The starting design is an 84-residue minibinder of three helices, modelled against ribosome silencing factor from Vampirovibrio. Its third helix lies across the target's strands, while its first rests against a loop and a neighbouring helix.

Target sequence: MTQTPQNTMSAFELAVLAANLAEAKKASETLVLDTGKVSYLADYFVICTGDSPAQIRTIADEIDKAFRKHGQVRIGSELDKTYRWCLLDYGDVVIHVMHRNEREFYQLENFWSHANVVAPEKWLNRSLPEAS

Starting design: MEEIEELVEALEEEMERVSKLAPSPEAREIFRSFEERLDRLFEVARKEGASEEEVEAMGREFRRAFYRILVREAMRRARERLRQ

Folding the sequences together gives this model.
Amino acid sequence: MTQTPQNTMSAFELAVLAANLAEAKKASETLVLDTGKVSYLADYFVICTGDSPAQIRTIADEIDKAFRKHGQVRIGSELDKTYRWCLLDYGDVVIHVMHRNEREFYQLENFWSHANVVAPEKWLNRSLPEAS
Amino acid sequence: MEEIEELVEALEEEMERVSKLAPSPEAREIFRSFEERLDRLFEVARKEGASEEEVEAMGREFRRAFYRILVREAMRRARERLRQ
Repeated sequence: MTQTPQNTMSAFELAVLAANLAEAKKASETLVLDTGKVSYLADYFVICTGDSPAQIRTIADEIDKAFRKHGQVRIGSELDKTYRWCLLDYGDVVIHVMHRNEREFYQLENFWSHANVVAPEKWLNRSLPEAS
Repeated sequence: MEEIEELVEALEEEMERVSKLAPSPEAREIFRSFEERLDRLFEVARKEGASEEEVEAMGREFRRAFYRILVREAMRRARERLRQ
């Protein structure tokens, strides 16, 4: 029997955590997509926008740090050396932190255009669910 | 039966859709190999009642190999555009 971490968060709660951390670091155009019924890649995608490499790195690092505190093992990542685009793959939740130019060029959300968008009212005011 | 067939079709459609992000010879070969394995899974599902879990496992395997390769290539192309 493998032991699961105490206080395990759902995929939705993890997506909300990521979105709030991005907003705390001044990300813009943060989008939470409920993709579990329309994608085999993830249950949720979180896509957010940064305006500088430093901001993008900070957003990605804060998300990864928080996810590790909640027992989430990152199963993959793609990190552009210029920090214009970071992909963090946690299995059920996939997070894209993108420079504005790449966000506008690729418009990744269009690959799942029929997914439900989780309205900001459902995530923006949620407390971060961790204790340090 | 028909639910598994629908899941297989949806997975193939998603794979084809996301392949447009950054097509490459490596991505096409991975996609082709995955299609062959998916066809075999469908044959087994028809005979023995393979589960939705098996189809989902293939989707996650696809995510680990295919989606990351596509994103990596898209990042490379973005860097090349900056050099223009």

Structures and binding changes alike are computed, not measured, reflecting how a structure prediction model judges each variant's interface.

On helix 3, the binder's Tyr67, Val71, Ala74 and Met75 cover a largely hydrophobic patch that includes the target's Phe45, Trp85, Leu87 and Tyr106. Arginines along the same helix form salt bridges with the target's Glu78, Asp80, Asp92 and Glu102. Helix 1 meets the target's Tyr40 and Phe111. All mutations are in the binder, and each mutant is compared with the parent sequence, meaning the best design up to that point.

Arg77Leu underperforms the starting design in silico. Arg77, on helix 3, only grazes the target's Tyr106, and the mutant has no reliable placement from which to read new contacts. So marginal a contact does not explain the decline.

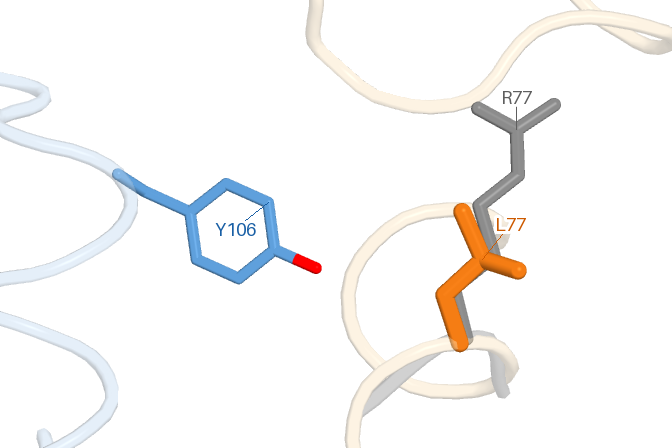
Arg77Leu beside the target's Tyr106, with the old side chain in gray, the new one in orange and target residues in blue. Each close-up shows one of several predicted models, with close polar atoms joined by dashes; the discussion ignores those that don't recur across predictions.

Ala10Leu also underperforms in silico. Ala10, on helix 1, lies against the ring of the target's Tyr40, and with leucine there the model cannot settle on a binding mode. A larger side chain may be hard to fit where the helix comes this close.

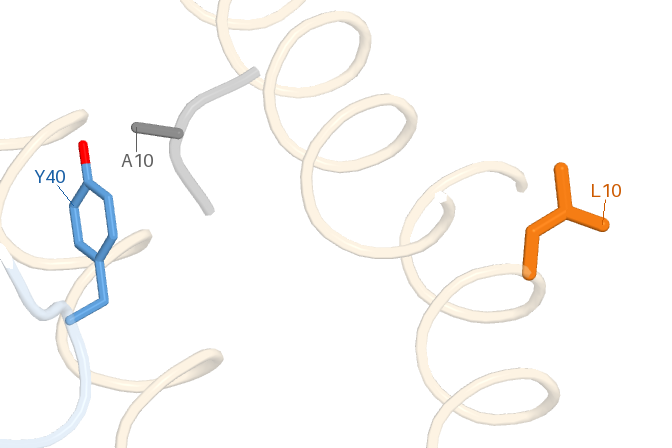
Ala10Leu near the target's Tyr40, with the mutant laid onto the earlier design's pose.

With Arg68Ser, the design underperforms by a wide margin in silico. Arg68 hydrogen bonds to the backbone of the target's Ile75 and lies along Gly76 and Glu78. The mutant's position is uncertain, but serine is probably too short to span the gap from helix 3 to this strand.

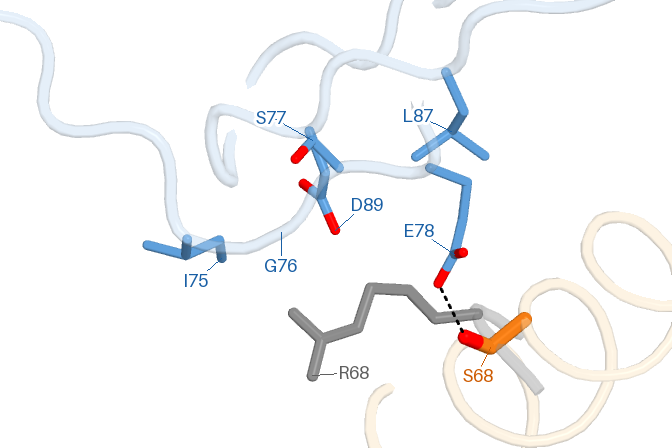
Arg68Ser with the target's Ile75 to Glu78, Leu87 and Asp89.

Arg64Gly falls far behind the parent sequence in silico. Arg64 leans on the target's Ile75, and no dependable complex emerges without it. Glycine removes that side chain and also tends to loosen a helix, so either effect could be responsible.

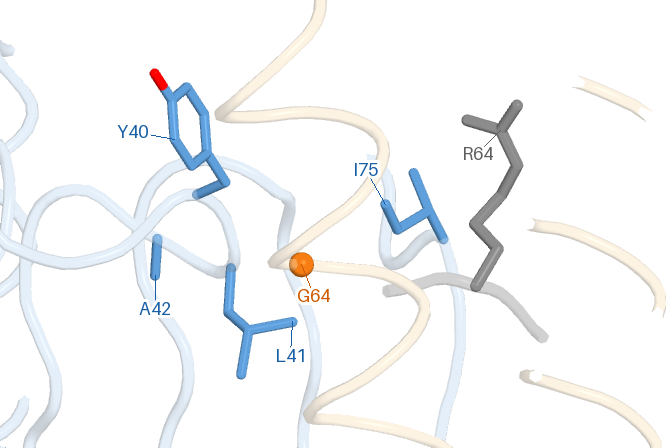
Arg64Gly near the target's Tyr40, Leu41, Ala42 and Ile75, with the mutant superposed on the earlier design's pose.

Phe62Tyr/Arg72Ser/Ala74Gln underperforms heavily in silico. Of these helix 3 residues, Phe62 has no regular contact with the target, Arg72 forms a salt bridge with its Glu78, and Ala74 nestles against its Trp85 and Tyr106. The mutant is not placed with confidence. Serine gives up the charge pair and glutamine may crowd the aromatic rings, but their effects cannot be separated.

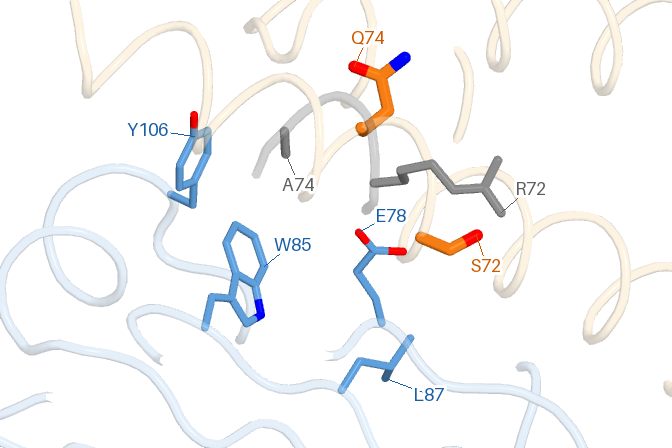
Ala74Gln and Arg72Ser with the target's Glu78, Trp85, Leu87 and Tyr106.

The parent sequence outperforms Leu21Met/Phe62Leu/Leu82Phe in silico. Leu21, in the loop after helix 1, touches the target's Tyr106 and Phe111, Leu82 rests on its Arg84, and Phe62 is off the interface. All the replacements stay hydrophobic, which suggests that shape matters somewhere among them, though the mutant's docking is too uncertain to say where.

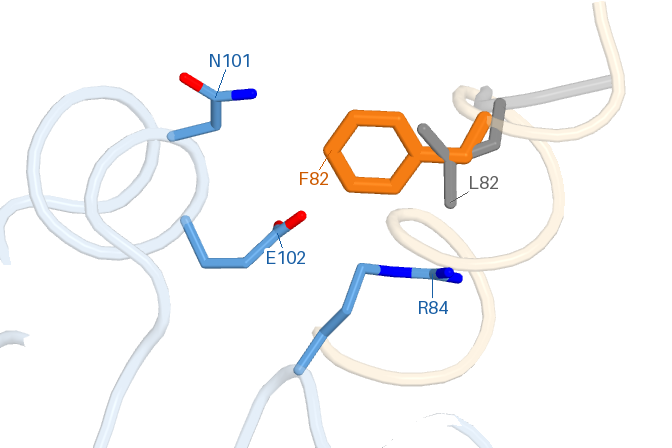
Leu82Phe with the target's Arg84, Asn101 and Glu102.

Met75Phe brings a steep drop in silico. Met75 fits among the target's Glu78, Asp80, Trp85 and Cys86, whereas the phenylalanine mutant finds no clear seat. A flexible, unbranched side chain can probably follow this uneven surface in a way that a rigid ring cannot.

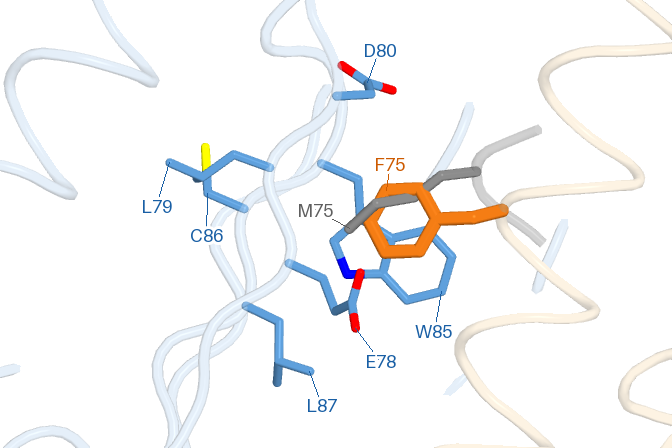
Met75Phe among the target's Glu78 to Asp80 and Trp85 to Leu87.

Ala10Phe/Arg72Glu/Met75Phe likewise underperforms badly in silico. It puts a bulky ring where alanine meets the target's Tyr40, reverses the charge facing the target's Glu78, and repeats a mutation that is costly alone. No trustworthy arrangement results, and Met75Phe could be enough to account for that.

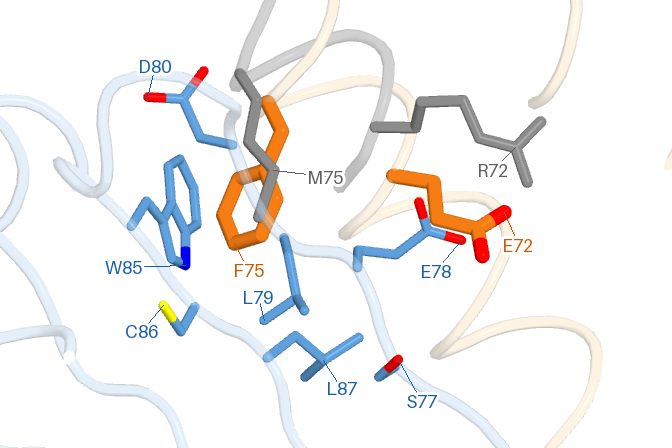
Met75Phe and Arg72Glu near the target's Ser77 to Asp80 and Trp85 to Leu87, with the mutant overlaid on the earlier design's pose.

Tyr67Leu greatly underperforms in silico. Tyr67 sits in a pocket lined by the target's Leu41, Phe45, Leu87, His96 and Trp112, and hydrogen bonds to His96. Leucine is shorter and has no hydroxyl, so it would be expected to underfill the pocket and leave the histidine without its partner. The model gives this mutant no firm orientation.

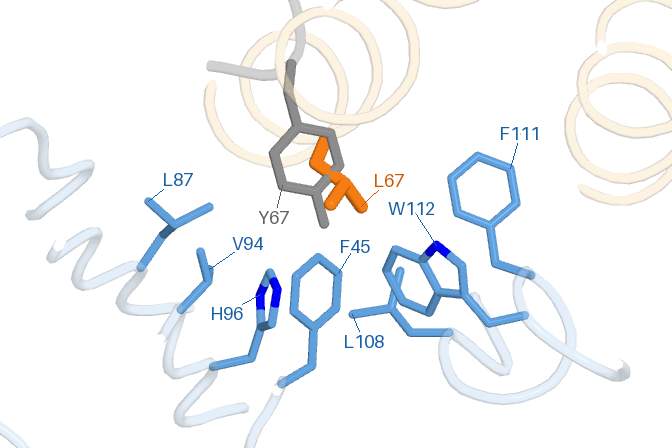
Tyr67Leu with the target's Phe45, Leu87, Val94, His96, Leu108, Phe111 and Trp112.

For Arg72Tyr, the in silico result is far below the parent sequence. Arg72 both lies against the target's Glu78 and pairs with its charge. The mutant's contacts cannot be read reliably, but a neutral ring cannot form a salt bridge. Serine and glutamate also appear here in weaker mutants, consistent with a preference for positive charge.

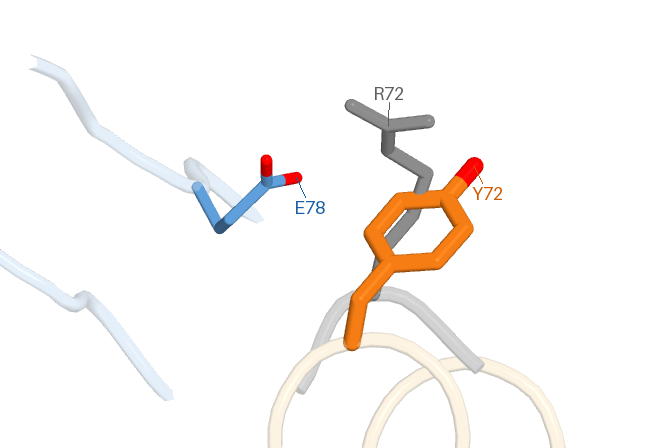
Arg72Tyr opposite the target's Glu78.

Val55Glu/Tyr67Phe/Arg79Met underperforms severely in silico. Val55 is away from the interface, phenylalanine lacks the hydroxyl that Tyr67 offers the target's His96, and methionine cannot keep the salt bridge from Arg79 to the target's Asp80. With several mutations and no well-defined complex, the cost of the hydroxyl alone is unknown.

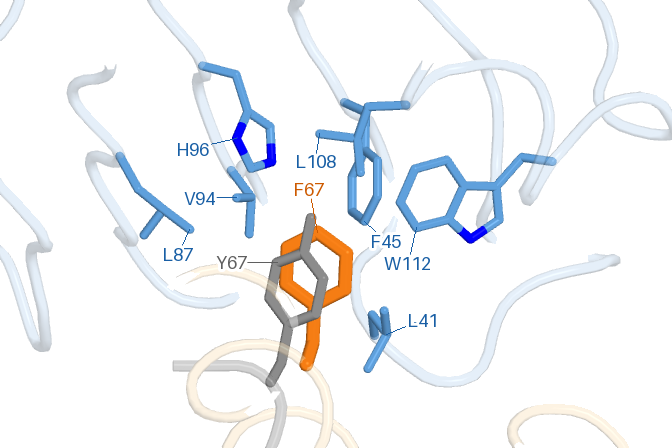
Tyr67Phe with the target's Leu41, Phe45, Leu87, Val94, His96, Leu108 and Trp112.

Arg68His/Arg79Glu outperforms the starting design in silico and becomes the parent sequence. His68 gives up arginine's hydrogen bond to the backbone of the target's Ile75, but lies along Gly76, Ser77 and Glu78 and hydrogen bonds to both Glu78 and Asp89. A ring with two polar nitrogens seems well suited to bridging these acids, with a reach that serine lacks.

Glu79 trades the salt bridge with the target's Asp80 for a like charge nearby, normally a liability, while gaining a hydrogen bond to the backbone of the target's Lys81. Elsewhere, Met75 picks up the target's Leu79 and Leu82 its Thr82, while Leu21 leaves the target's Tyr106 and Arg60 loses its salt bridge to Asp92. Neither mutation is tested alone, so the gain belongs to the pair.

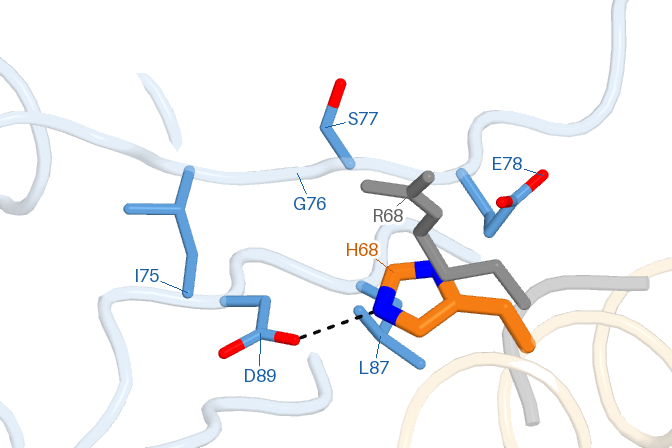
Arg68His with the target's Ile75 to Glu78, Leu87 and Asp89.

Ala10Gly performs on a par with the new parent sequence in silico and is not kept. Ala10 no longer has a steady contact with the target, and glycine makes none either. Helix 1 appears to sit differently than it does in the starting design, which may be why losing the methyl group matters little.

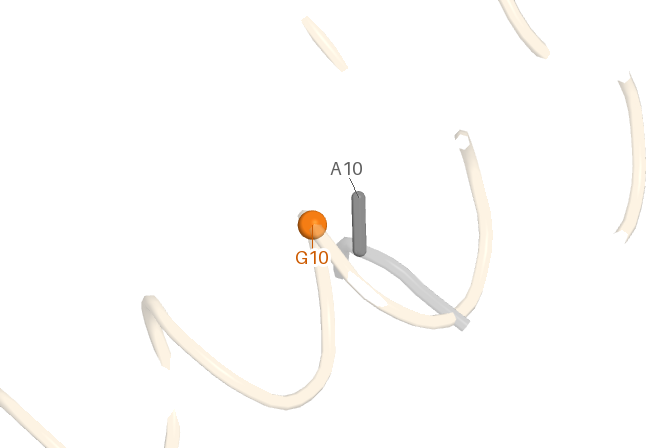
Ala10Gly, with no target residue close enough to be drawn.

Arg63Leu outperforms in silico and is carried forward. In the parent sequence Arg63 touches the target's Tyr40 and Leu41, while leucine in this mutant touches only Tyr40. On helix 2, Glu35 gains hydrogen bonds to the target's Ser39 and the backbone of Tyr40. Meanwhile Arg64 loses a hydrogen bond to the backbone of the target's Leu41, and Arg72 no longer packs closely against Glu78. A compact nonpolar side chain may suit the tyrosine ring and let helix 2 approach the loop.

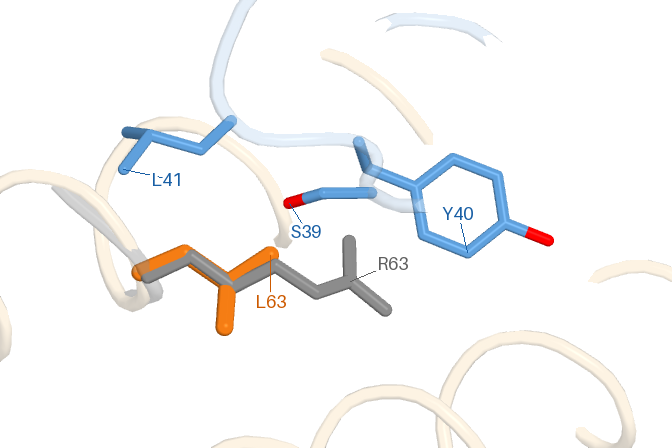
Arg63Leu beside the target's Ser39, Tyr40 and Leu41.

Arg28Lys/Glu35Met/Tyr67Leu underperforms sharply in silico. Lys28, on helix 2, stays on the target's Phe111 but exchanges arginine's hydrogen bonds to Ser113 and the Asn110 backbone for one to Gln107. Met35 loses glutamate's hold on the target's Ser39 and Tyr40. Leu67 still reaches the target's Leu41 and Trp112, but not Phe45, Leu87, His96 or Phe111.

New contacts from Leu70, Val71 and Ala78 do not make up the difference, and Pro23, Asp39 and Leu63 each lose one. Tyr67Leu is damaging alone in the starting design, so it is a likely contributor, though the other mutations may add to the loss.

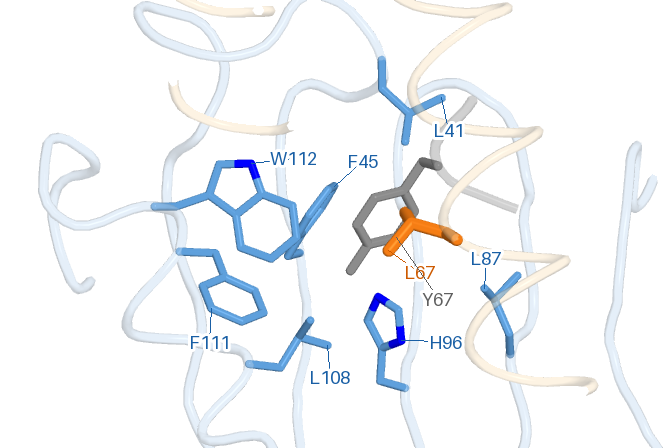
Tyr67Leu with the target's Leu41, Phe45, Leu87, His96, Leu108, Phe111 and Trp112.

The parent sequence far outperforms Val71Trp in silico. Val71 sits on the target's Trp85, Leu87 and His96. Tryptophan leaves Leu87 and extends to Tyr106, Leu108 and Phe111, while Pro23 loses the target's Leu108 and Glu35 loses its packing on Ser39 and its hydrogen bond to the Tyr40 backbone. The large ring probably props the binder away from the surface, so touching more of the target at one position costs the fit at others.

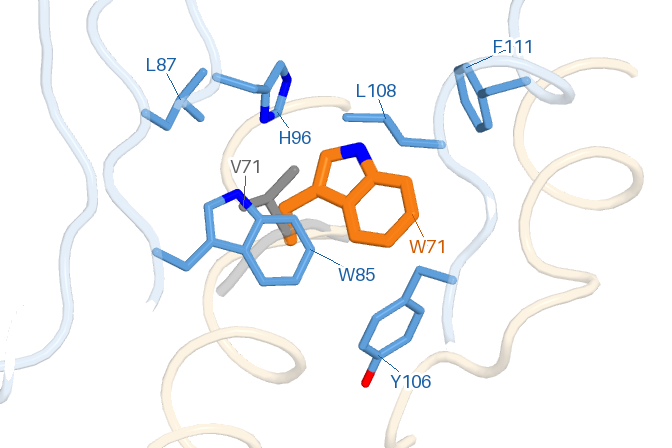
Val71Trp among the target's Trp85, Leu87, His96, Tyr106, Leu108 and Phe111.

With Glu52Leu, the design outperforms in silico, and the mutation joins the parent sequence. Position 52, early in helix 3, has no lasting contact with the target as either residue. Arg60 newly rests on the target's Tyr40, but the contacts do not show how this follows from the mutation.

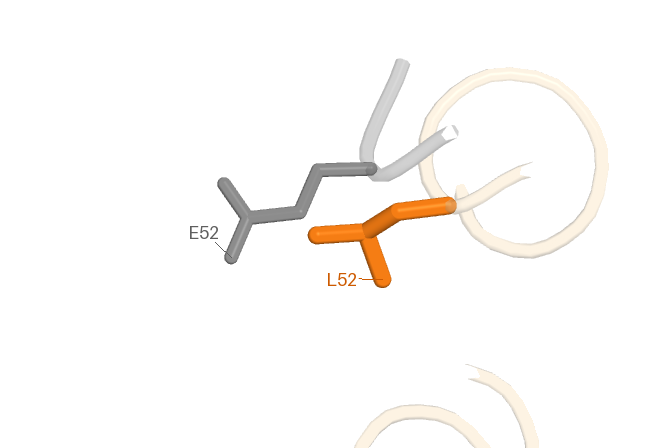
Glu52Leu, with no target residue near enough to show.

Arg81Ala leaves in silico performance essentially unchanged and is not adopted. Arg81, near the end of helix 3, forms a salt bridge with the target's Glu102 and lies on Phe105. Alanine does neither, and the hydrogen bond from the Ala74 backbone to the target's Tyr106 also disappears. These interactions seem to add little, perhaps because they lie at the rim, where water competes for polar groups.

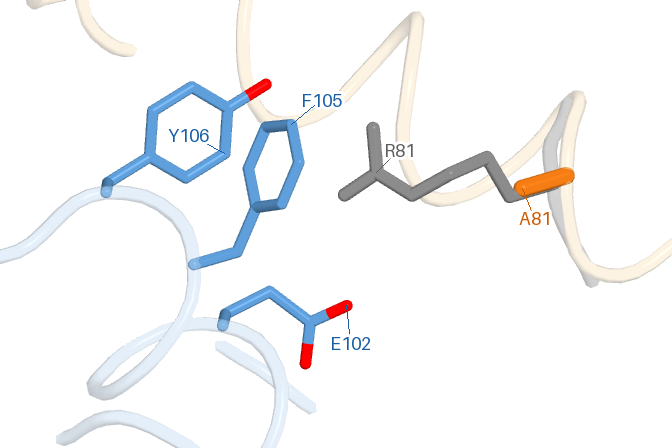
Arg81Ala with the target's Glu102, Phe105 and Tyr106.

Ala10Gly/Met15Leu/Glu48Gln outperforms the parent sequence in silico, and all three mutations are kept. Positions 10 and 15 on helix 1 and position 48 on helix 2 have no consistent contact with the target before or after. Arg72 regains its packing against the target's Glu78, but the contacts otherwise offer no explanation. Ala10Gly is neutral alone in an earlier parent sequence, and the other two are not tested separately.

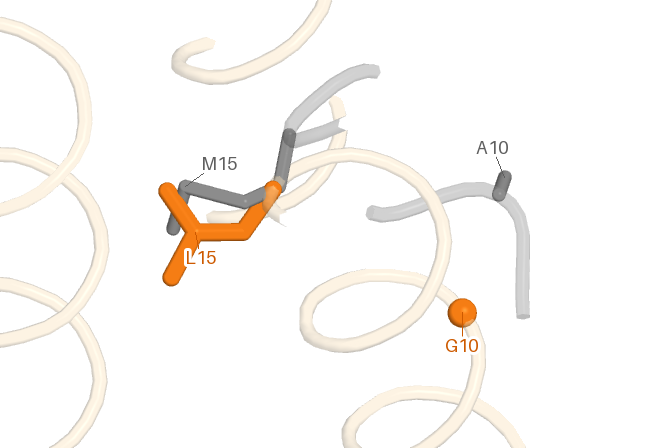
Ala10Gly and Met15Leu, with no target residue close enough to appear.

This mutant is the best design overall. It carries Ala10Gly/Met15Leu/Glu48Gln/Glu52Leu/Arg63Leu/Arg68His/Arg79Glu, far outperforms the starting design in silico, and has a confidently predicted interface. Helix 3 still covers the target's strands, but helix 2 now meets the target's Tyr40 and Phe111 in place of helix 1.

Final design: MEEIEELVEGLEEELERVSKLAPSPEAREIFRSFEERLDRLFEVARKQGASLEEVEAMGREFLRAFYHILVREAMRRAEERLRQ

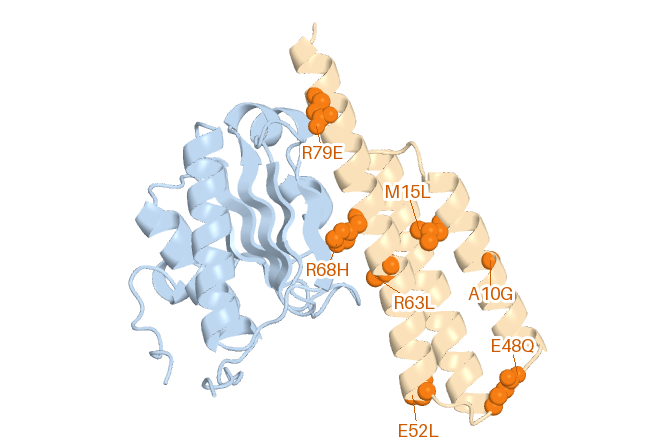
The whole final complex, with the target in pale blue, the binder in pale orange and the side chains that differ from the start as orange spheres.

Against this target, the predictions favor a helix laid across the strands with closely fitted side chains at its centre. These are tyrosine at binder position 67, filling the pocket around the target's Phe45, His96 and Trp112, a small hydrophobic residue such as valine at 71, and flexible methionine at 75 beside the target's Trp85. Alanine at 74 completes the modelled fit, though it is never changed alone.

Along the target's acidic edge, the predictions favor arginine at 72 facing Glu78 and histidine at 68 between Glu78 and Asp89, the latter tested only with glutamate at 79. They also favor keeping Arg64 and Arg77 and placing leucine at 63 against the target's Tyr40. In the final model, the binder's Glu35 and Asp39 hydrogen bond to that same loop, and its Arg28 and Phe31 cover the target's Phe111. The salt bridge from Arg81 appears dispensable, and some predicted gains come from positions that do not touch the target.

The mutations to avoid, on these predictions, are those that put large rings at 71 or 75, shrink Tyr67, cut 64 or 68 down to a very small residue, or remove the positive charge at 72.